Side-chain variants of a minibinder against endoribonuclease YbeY

Target, the bacterial endoribonuclease YbeY: MEILISNRQKKSKFNLSKIRSIAEEMLRFEDAPDNVELSIVLCDDDFIQKLNNDYLGHNRPTDVLSFPIEDDELETGVRAIGDVVISVETAARQAEKLNHSIGLEVAFLLIHGVLHLQGYDHDTRGEQLRMRDREAAICRHLCDRKLLKGLETEGPATLIARVDKKTRPTGRKPSPDAGTGSSEKPKRAGKTGGRHLNG

Starting design, an 89-residue minibinder: MTRVVAFDLSDPDDRRALRAFARRMEELGVSASALPVIVMNLLDFLPGVRARFEGDRVVLDGRDPAFVEDVRRLLPDANIVRVDRDDDR

Structure prediction before any mutation:
Amino acid sequence: MEILISNRQKKSKFNLSKIRSIAEEMLRFEDAPDNVELSIVLCDDDFIQKLNNDYLGHNRPTDVLSFPIEDDELETGVRAIGDVVISVETAARQAEKLNHSIGLEVAFLLIHGVLHLQGYDHDTRGEQLRMRDREAAICRHLCDRKLLKGLETEGPATLIARVDKKTRPTGRKPSPDAGTGSSEKPKRAGKTGGRHLNG
Amino acid sequence: MTRVVAFDLSDPDDRRALRAFARRMEELGVSASALPVIVMNLLDFLPGVRARFEGDRVVLDGRDPAFVEDVRRLLPDANIVRVDRDDDR
């Protein structure tokens, strides 16, 4: 499995080794073959807007684009799946608005972009829900693997809550004690300290 | 005078030439797998040249006549079509 990173911007410093490890673990979690190759491009707004406007014909702001490749472009022994192109400038503005690190935002955008390369979409409500659920699962896995460590200084609970709000449908959790009467051990109310001791 | 060259992302020779360029760039730490991203990386070597995408057709224009030879050097096996344009258009 090979993760190739082009860093085409100088406004933010990134631990590229950590970005590589996150991408590798995400692809393993998604059961990607060991001979997969992924290309990641970290760029500015001008670069991504030219791709979005000039190639895709979309004249609107964007934070991440995914470019899959055709099967007839695969090299022998390598399964190149495409490019994920991330605007670091847009990621920085979104991270500030969401009160978390730019590293966490780039990880979010990377997860989103890789899922698009794997054929997930969000054109319909059903697709949006499935994609959000998968994003949340990947994010939890990366947290369990400690791959978001260091990024947690800006609020790991905020990151999980953001993923849950964007990618999880609101739903009722079953109560573990859904019976009409909760069976509860007698609580010792917090005693106000030692008033009377027999003894 | 503006010079214009074109190639086509649907042409197997042009795709092969772009992929060969991308492989050379990987040796220098620059990555791209999809053809439109490869074209953007190609422009780093063509100062003052603009690219337009018209479907699968890529049109490059520039004012320095040397850029045509630079494109041929960067994409030696591509079917580069020259399109002359009047500067007074």

All structures and outcomes were computed rather than measured, so each statement about binding is a prediction drawn from a modeled interface.

The site on YbeY spanned a group of strands and a neighboring helical surface. A binder loop carrying S31, S33 and A34 lay against target strand residues L4, S39, F67, G82 and D83. The binder's second helix placed P36, V37 and M40 on a largely nonpolar patch formed by target F47, K50, L51, Y55 and F67, while its N41 and D44 made polar contacts with target R8. Binder F53, on the second strand, met target D54 and Y55. Each variant was made from and compared with the current lead, initially the starting design.

(1) M40V changed a residue in the binder's second helix that rested against target F47, K50 and L51. The calculation strongly disfavored the variant and gave it no reliable placement on the target. Valine is shorter than methionine and branches close to the backbone, so it probably could not reach this patch and may also have suited the helix less well.

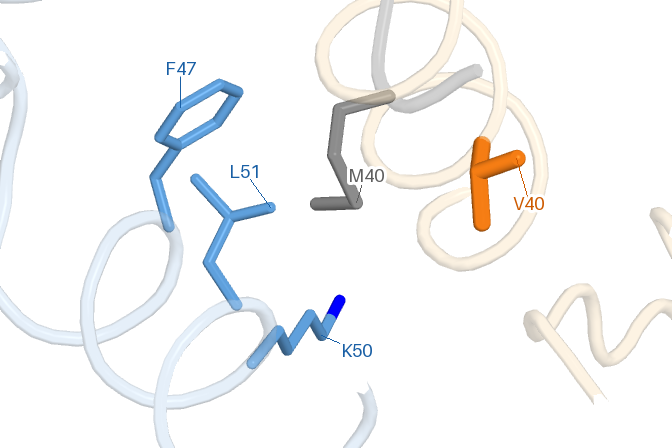
M40V laid onto the earlier design's pose, with the old side chain in gray, the new one in orange and target F47, K50 and L51 in blue. Dashes in these pictures mark polar contacts in a single prediction; a bond that most other predictions lack is treated as absent in the text.

(2) F53V replaced the aromatic ring on the binder's second strand that contacted target D54 and Y55. The variant ranked higher and became the current lead. Valine touched the same two residues, and the binder shifted on the target. A less bulky side chain may have let the rest of the interface settle more comfortably.

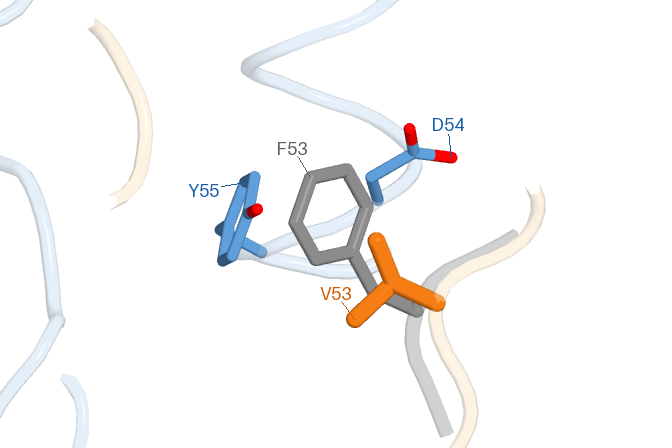
F53V beside target D54 and Y55.

(3) A51L enlarged a residue on the same binder strand whose backbone hydrogen-bonded to target K50. It ranked far lower, and the bound arrangement became uncertain. Leucine offers the same backbone groups as alanine, so the likely difficulty was its bulk, which could have crowded either the target helix or the binder's own fold.

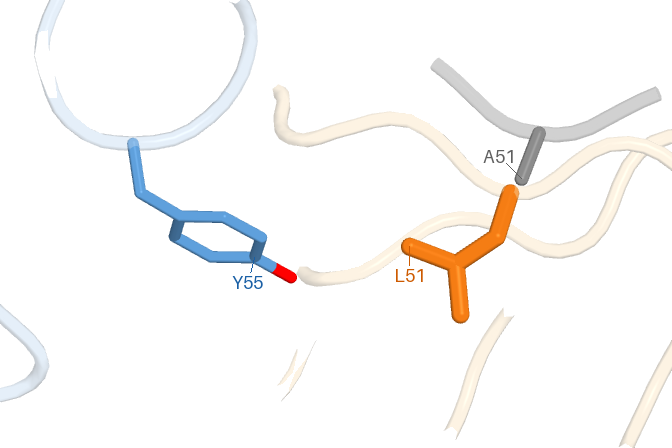
A51L overlaid on the earlier pose, with target Y55.

(4) S33A removed the hydroxyl from a binder loop residue that lay against target G82 and made a backbone hydrogen bond to target D83. The edit was expected to hurt badly, and no dependable complex emerged. The hydroxyl may have helped shape the loop or suited its polar surroundings, but the contacts alone did not explain so large an effect.

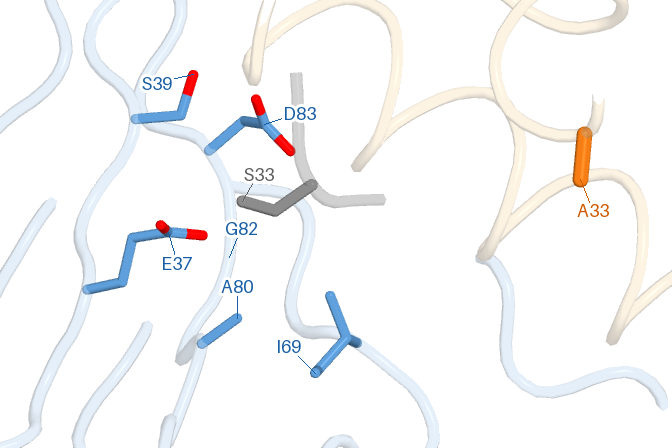
S33A on the earlier pose, among target E37, S39, G82 and D83.

(5) L9F introduced an aromatic ring at a binder loop position that only grazed target Y55. This variant fell far below the current lead, with its position on the target unresolved. Losing so marginal a contact would hardly account for that result. The rigid ring may instead have disturbed local packing.

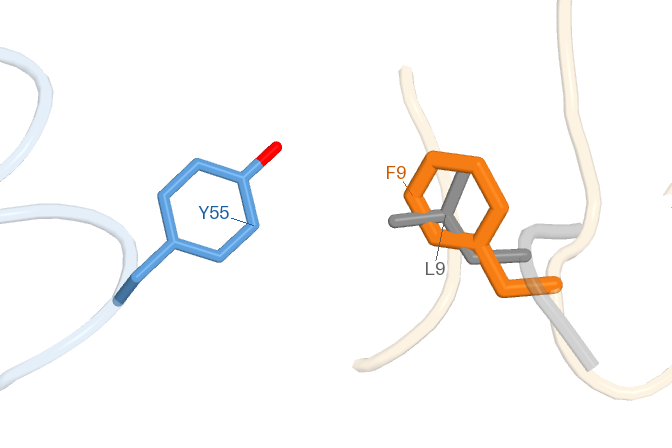
L9F superimposed on the earlier pose near target Y55.

(6) S31P altered a binder loop residue that touched target L4 and hydrogen-bonded to target S39 and the backbone of target S6. It was heavily disfavored by the calculation, which could not place the binder with confidence. Proline lacks both a hydroxyl and a backbone amide hydrogen, and it restricts the chain, so it probably prevented pairing with the target strand.

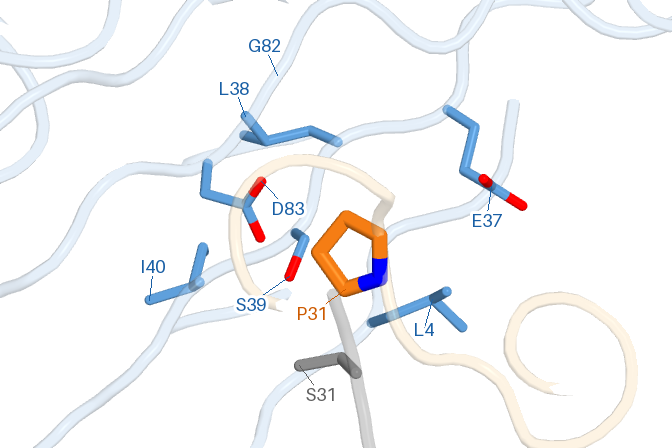
S31P on the earlier pose, with target L4, E37, S39 and D83.

(7) A34K put a long, positive side chain where the binder loop contacted target F67 and made a backbone hydrogen bond to target D83. The variant ranked much lower and had no well-defined binding mode. Although acidic target residues lay nearby, lysine was probably too large for the space beside F67.

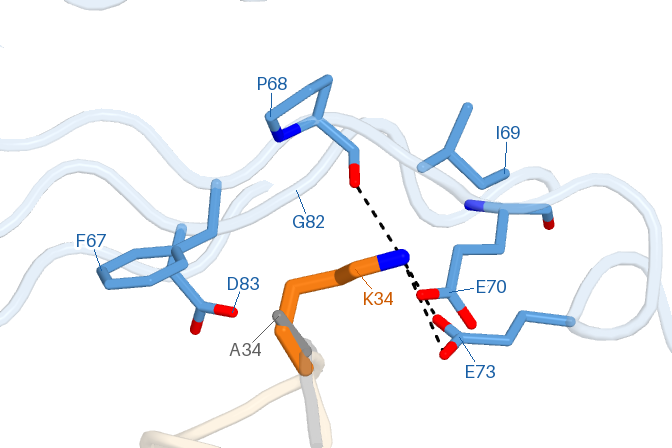
A34K with target F67, I69, E70, E73 and D83.

(8) R16E reversed a charge in the binder's first helix, at a position without persistent target contact. The calculation disfavored it by a wide margin and yielded no trustworthy complex. No direct contact explained this. Repulsion from the acidic target loop around E73 was one possibility, and altered charge pairing within the binder was another.

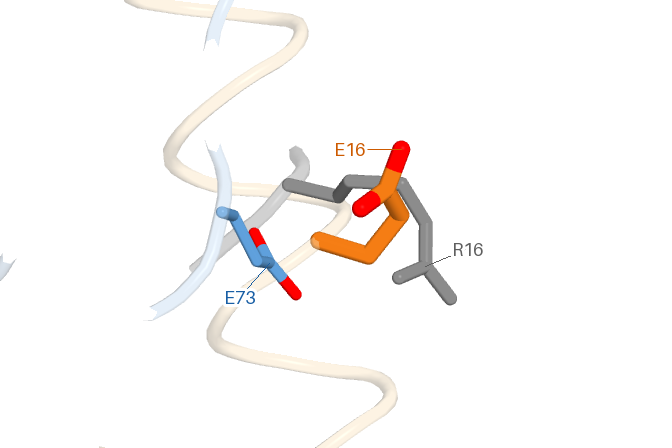
R16E overlaid on the earlier pose, with target E73.

(9) A34S added a hydroxyl to the binder alanine that sat against target F67 and bonded through its backbone to target D83. The edit was favored by the calculation and joined F53V in the current lead. Serine kept both contacts and added a hydrogen bond to D83. Unlike lysine, it was apparently small enough to fit while giving the aspartate a polar partner.

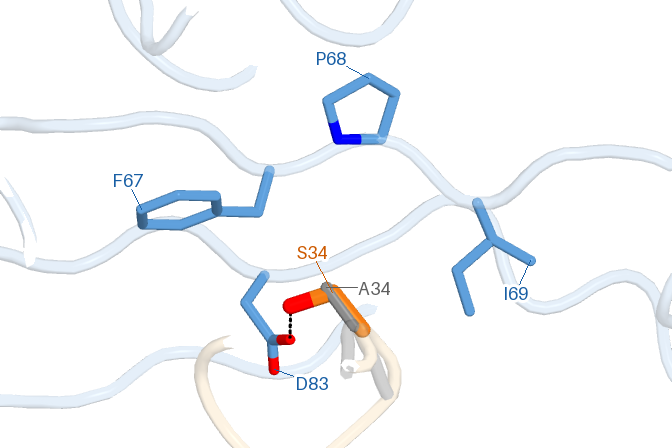
A34S with target F67, P68, I69 and D83.

(10) V37L lengthened a side chain in the binder's second helix that contacted target D83. The ranking was essentially unchanged, and the edit was not kept. Leucine reached target F47, L51, F67 and V85 as well as D83. The benefit of covering more nonpolar surface may have been offset by crowding, so wider contact did not mean better predicted binding.

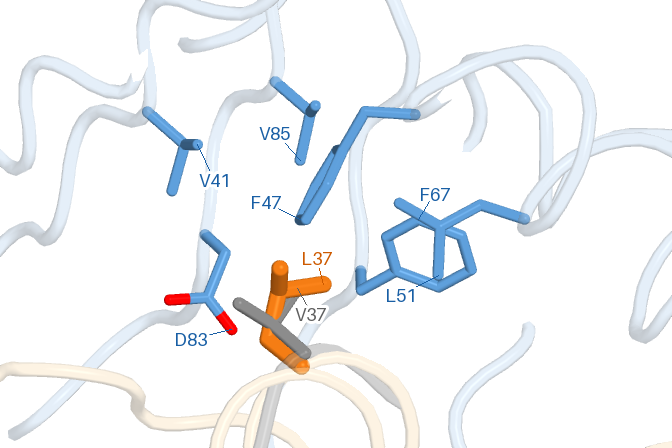
V37L among target V41, F47, L51, F67, D83 and V85.

(11) L43F changed a residue in the same binder helix that only brushed target K50. The variant ranked about level with the current lead, which retained leucine. Phenylalanine made fuller contact with K50, but resting a ring on a flexible lysine probably offered little extra stabilization.

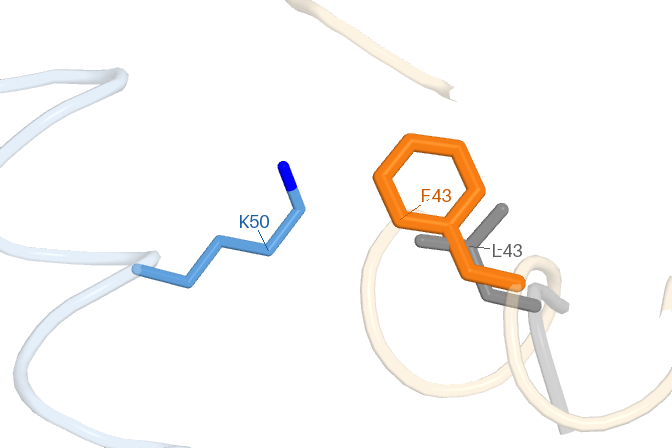
L43F next to target K50.

(12) V53L extended the binder valine that touched target D54 and Y55. It was expected neither to help nor to hurt, and valine stayed. Leucine kept the Y55 contact but not the one with D54. Together with variant 2, this suggested that either aliphatic side chain suited the position better than the larger phenylalanine.

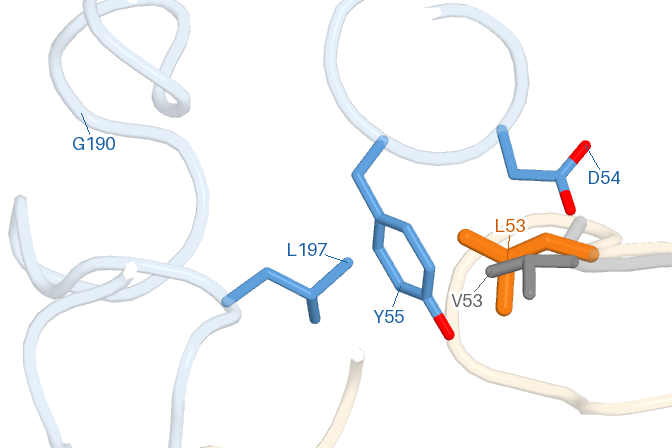
V53L with target residues including D54 and Y55.

(13) S31F placed an aromatic ring in the binder loop, where serine now touched target L4 and made backbone and side-chain hydrogen bonds with target S6. The variant ranked higher, and the edit was carried forward with F53V+A34S. Phenylalanine preserved the backbone bond and lay against both L4 and I5 of the target. Covering this nonpolar stretch of strand apparently outweighed losing the hydroxyl, provided that the backbone could still pair.

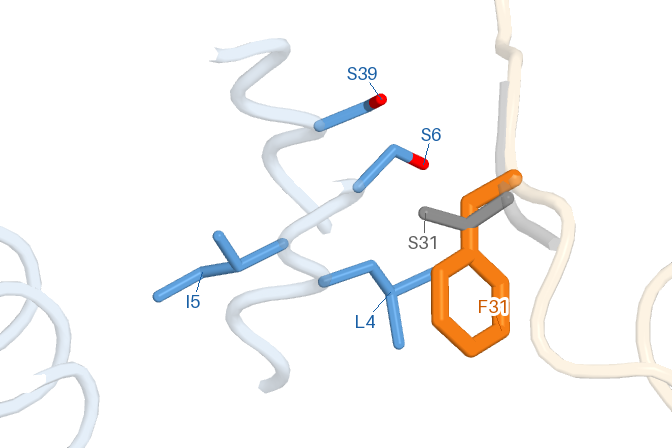
S31F with target L4, I5, S6 and S39.

(14) F31M exchanged that binder ring, which covered target L4 and I5, for a flexible nonpolar chain. The edit was expected to hurt, so phenylalanine was retained. Methionine kept the L4 contact and the backbone bond to target S6 but lost I5. A new salt bridge between binder R15 and target D71 evidently did not compensate, which suggested that the ring's broad surface mattered.

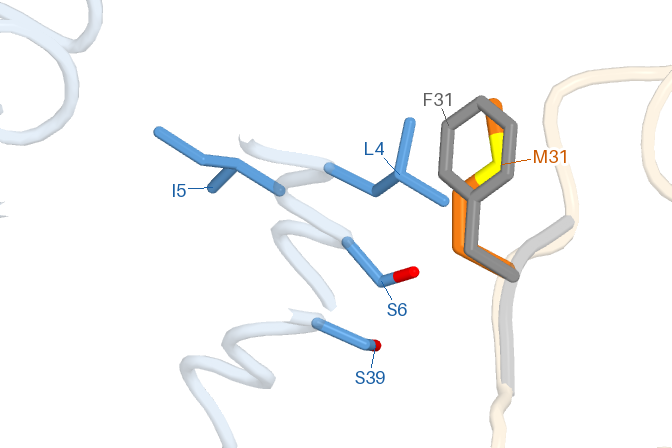
F31M alongside target L4, I5, S6 and S39.

(15) P36S replaced the proline early in the binder's second helix, which nestled against target Y55 and F67. This variant ranked far below the current lead. Serine still touched both rings, and binder L35 gained packing and a backbone hydrogen bond with target E70, so lost contacts did not explain the result. Proline's rigidity and nonpolar surface may both have been important.

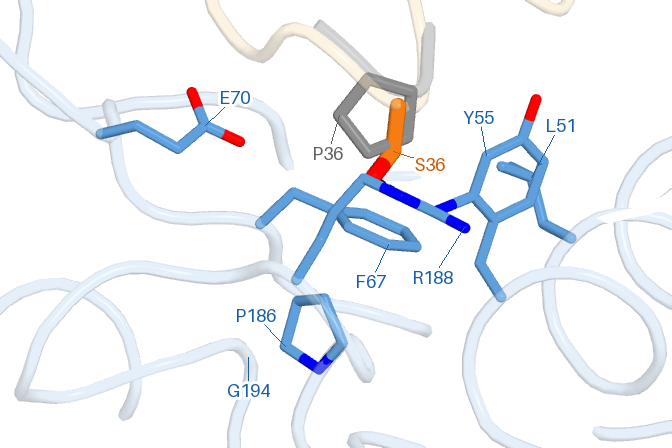
P36S with target L51, Y55, F67 and E70.

(16) P36M substituted a longer nonpolar side chain for the same binder proline beside target Y55 and F67. The calculation strongly disfavored it. Methionine touched only F67, and although binder V37 also gained contact there, binder A51 lost its backbone bond to target K50 and binder V53 left target D54. With serine also disfavored, proline's compact, fixed shape seemed to matter more than hydrophobicity alone.

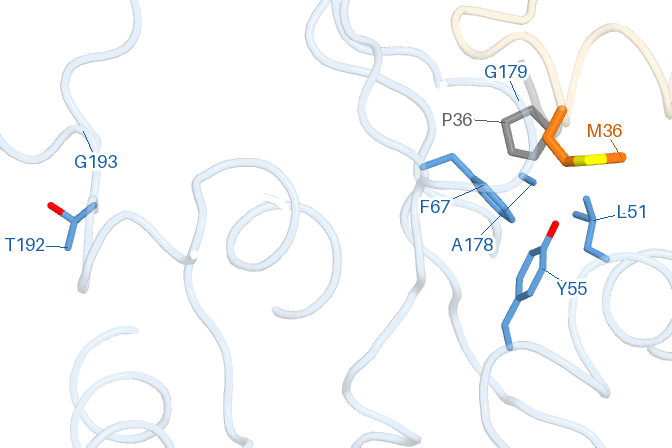
P36M near target L51, Y55 and F67.

(17) S33R introduced a positive charge at the binder loop serine that contacted target G82 and made a backbone bond to target D83. The ranking hardly moved, and serine was kept. Arginine preserved both contacts, reached target A80 and formed a salt bridge with target E37, while binder V37 gained contact with target F67. The cost of ordering and desolvating arginine may have canceled these gains. Given the earlier alanine result, the position seemed to prefer a polar side chain, whether short or long.

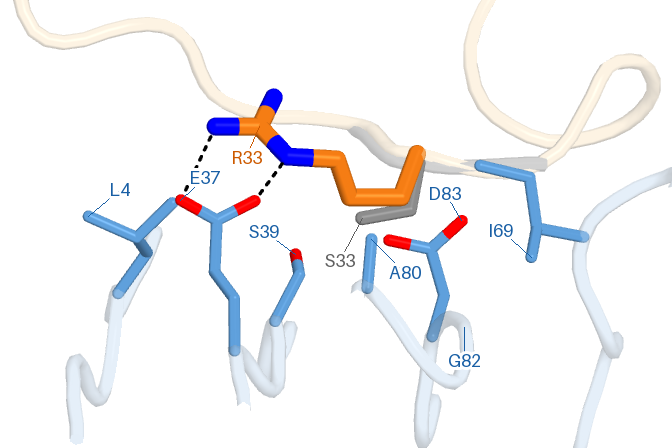
S33R among target E37, A80, G82 and D83.

The best design overall was variant 13, carrying S31F+A34S+F53V. It ranked far higher than the starting design, and its interface was predicted with confidence.

Final design: MTRVVAFDLSDPDDRRALRAFARRMEELGVFASSLPVIVMNLLDFLPGVRARVEGDRVVLDGRDPAFVEDVRRLLPDANIVRVDRDDDR

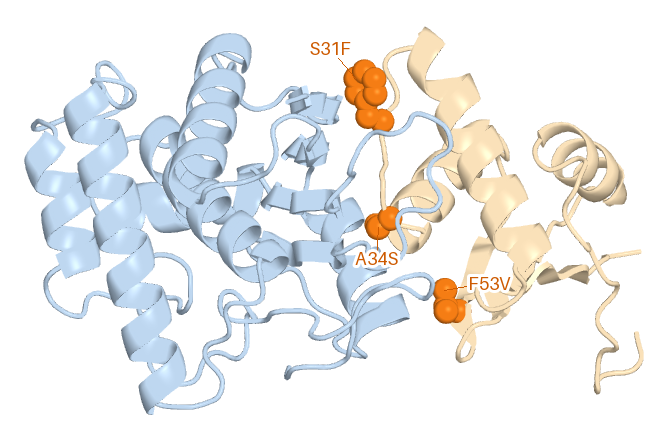
The whole final complex, with the target in pale blue, the binder in pale orange and the side chains from S31F+A34S+F53V as orange spheres.

Along the target strands, the predictions favored a binder loop that kept its backbone hydrogen bonds to target S6 and D83. Binder position 31 did best with an aromatic ring over target L4 and I5, and position 34 with a small hydrogen-bonding side chain beside target F67 and D83. Position 33 accepted the polar residues serine and arginine.

Toward the target's helical surface, the predictions favored proline at binder position 36 against target Y55 and F67, the long methionine at 40 against target F47, K50 and L51, a small residue at 51, and valine or leucine at 53. The final model also paired binder N41 and D44 with target R8, and binder R19 with target E73, although no variant tested these residues.

The binder edits predicted to hurt most were proline at 31, alanine at 33, lysine at 34, either replacement of P36, valine at 40, added bulk at 9 or 51, and charge reversal at 16. Larger side chains at 33, 37 and 43 added contacts without improving predicted binding. Overall, the calculation favored a close fit and intact backbone pairing over additional contact alone.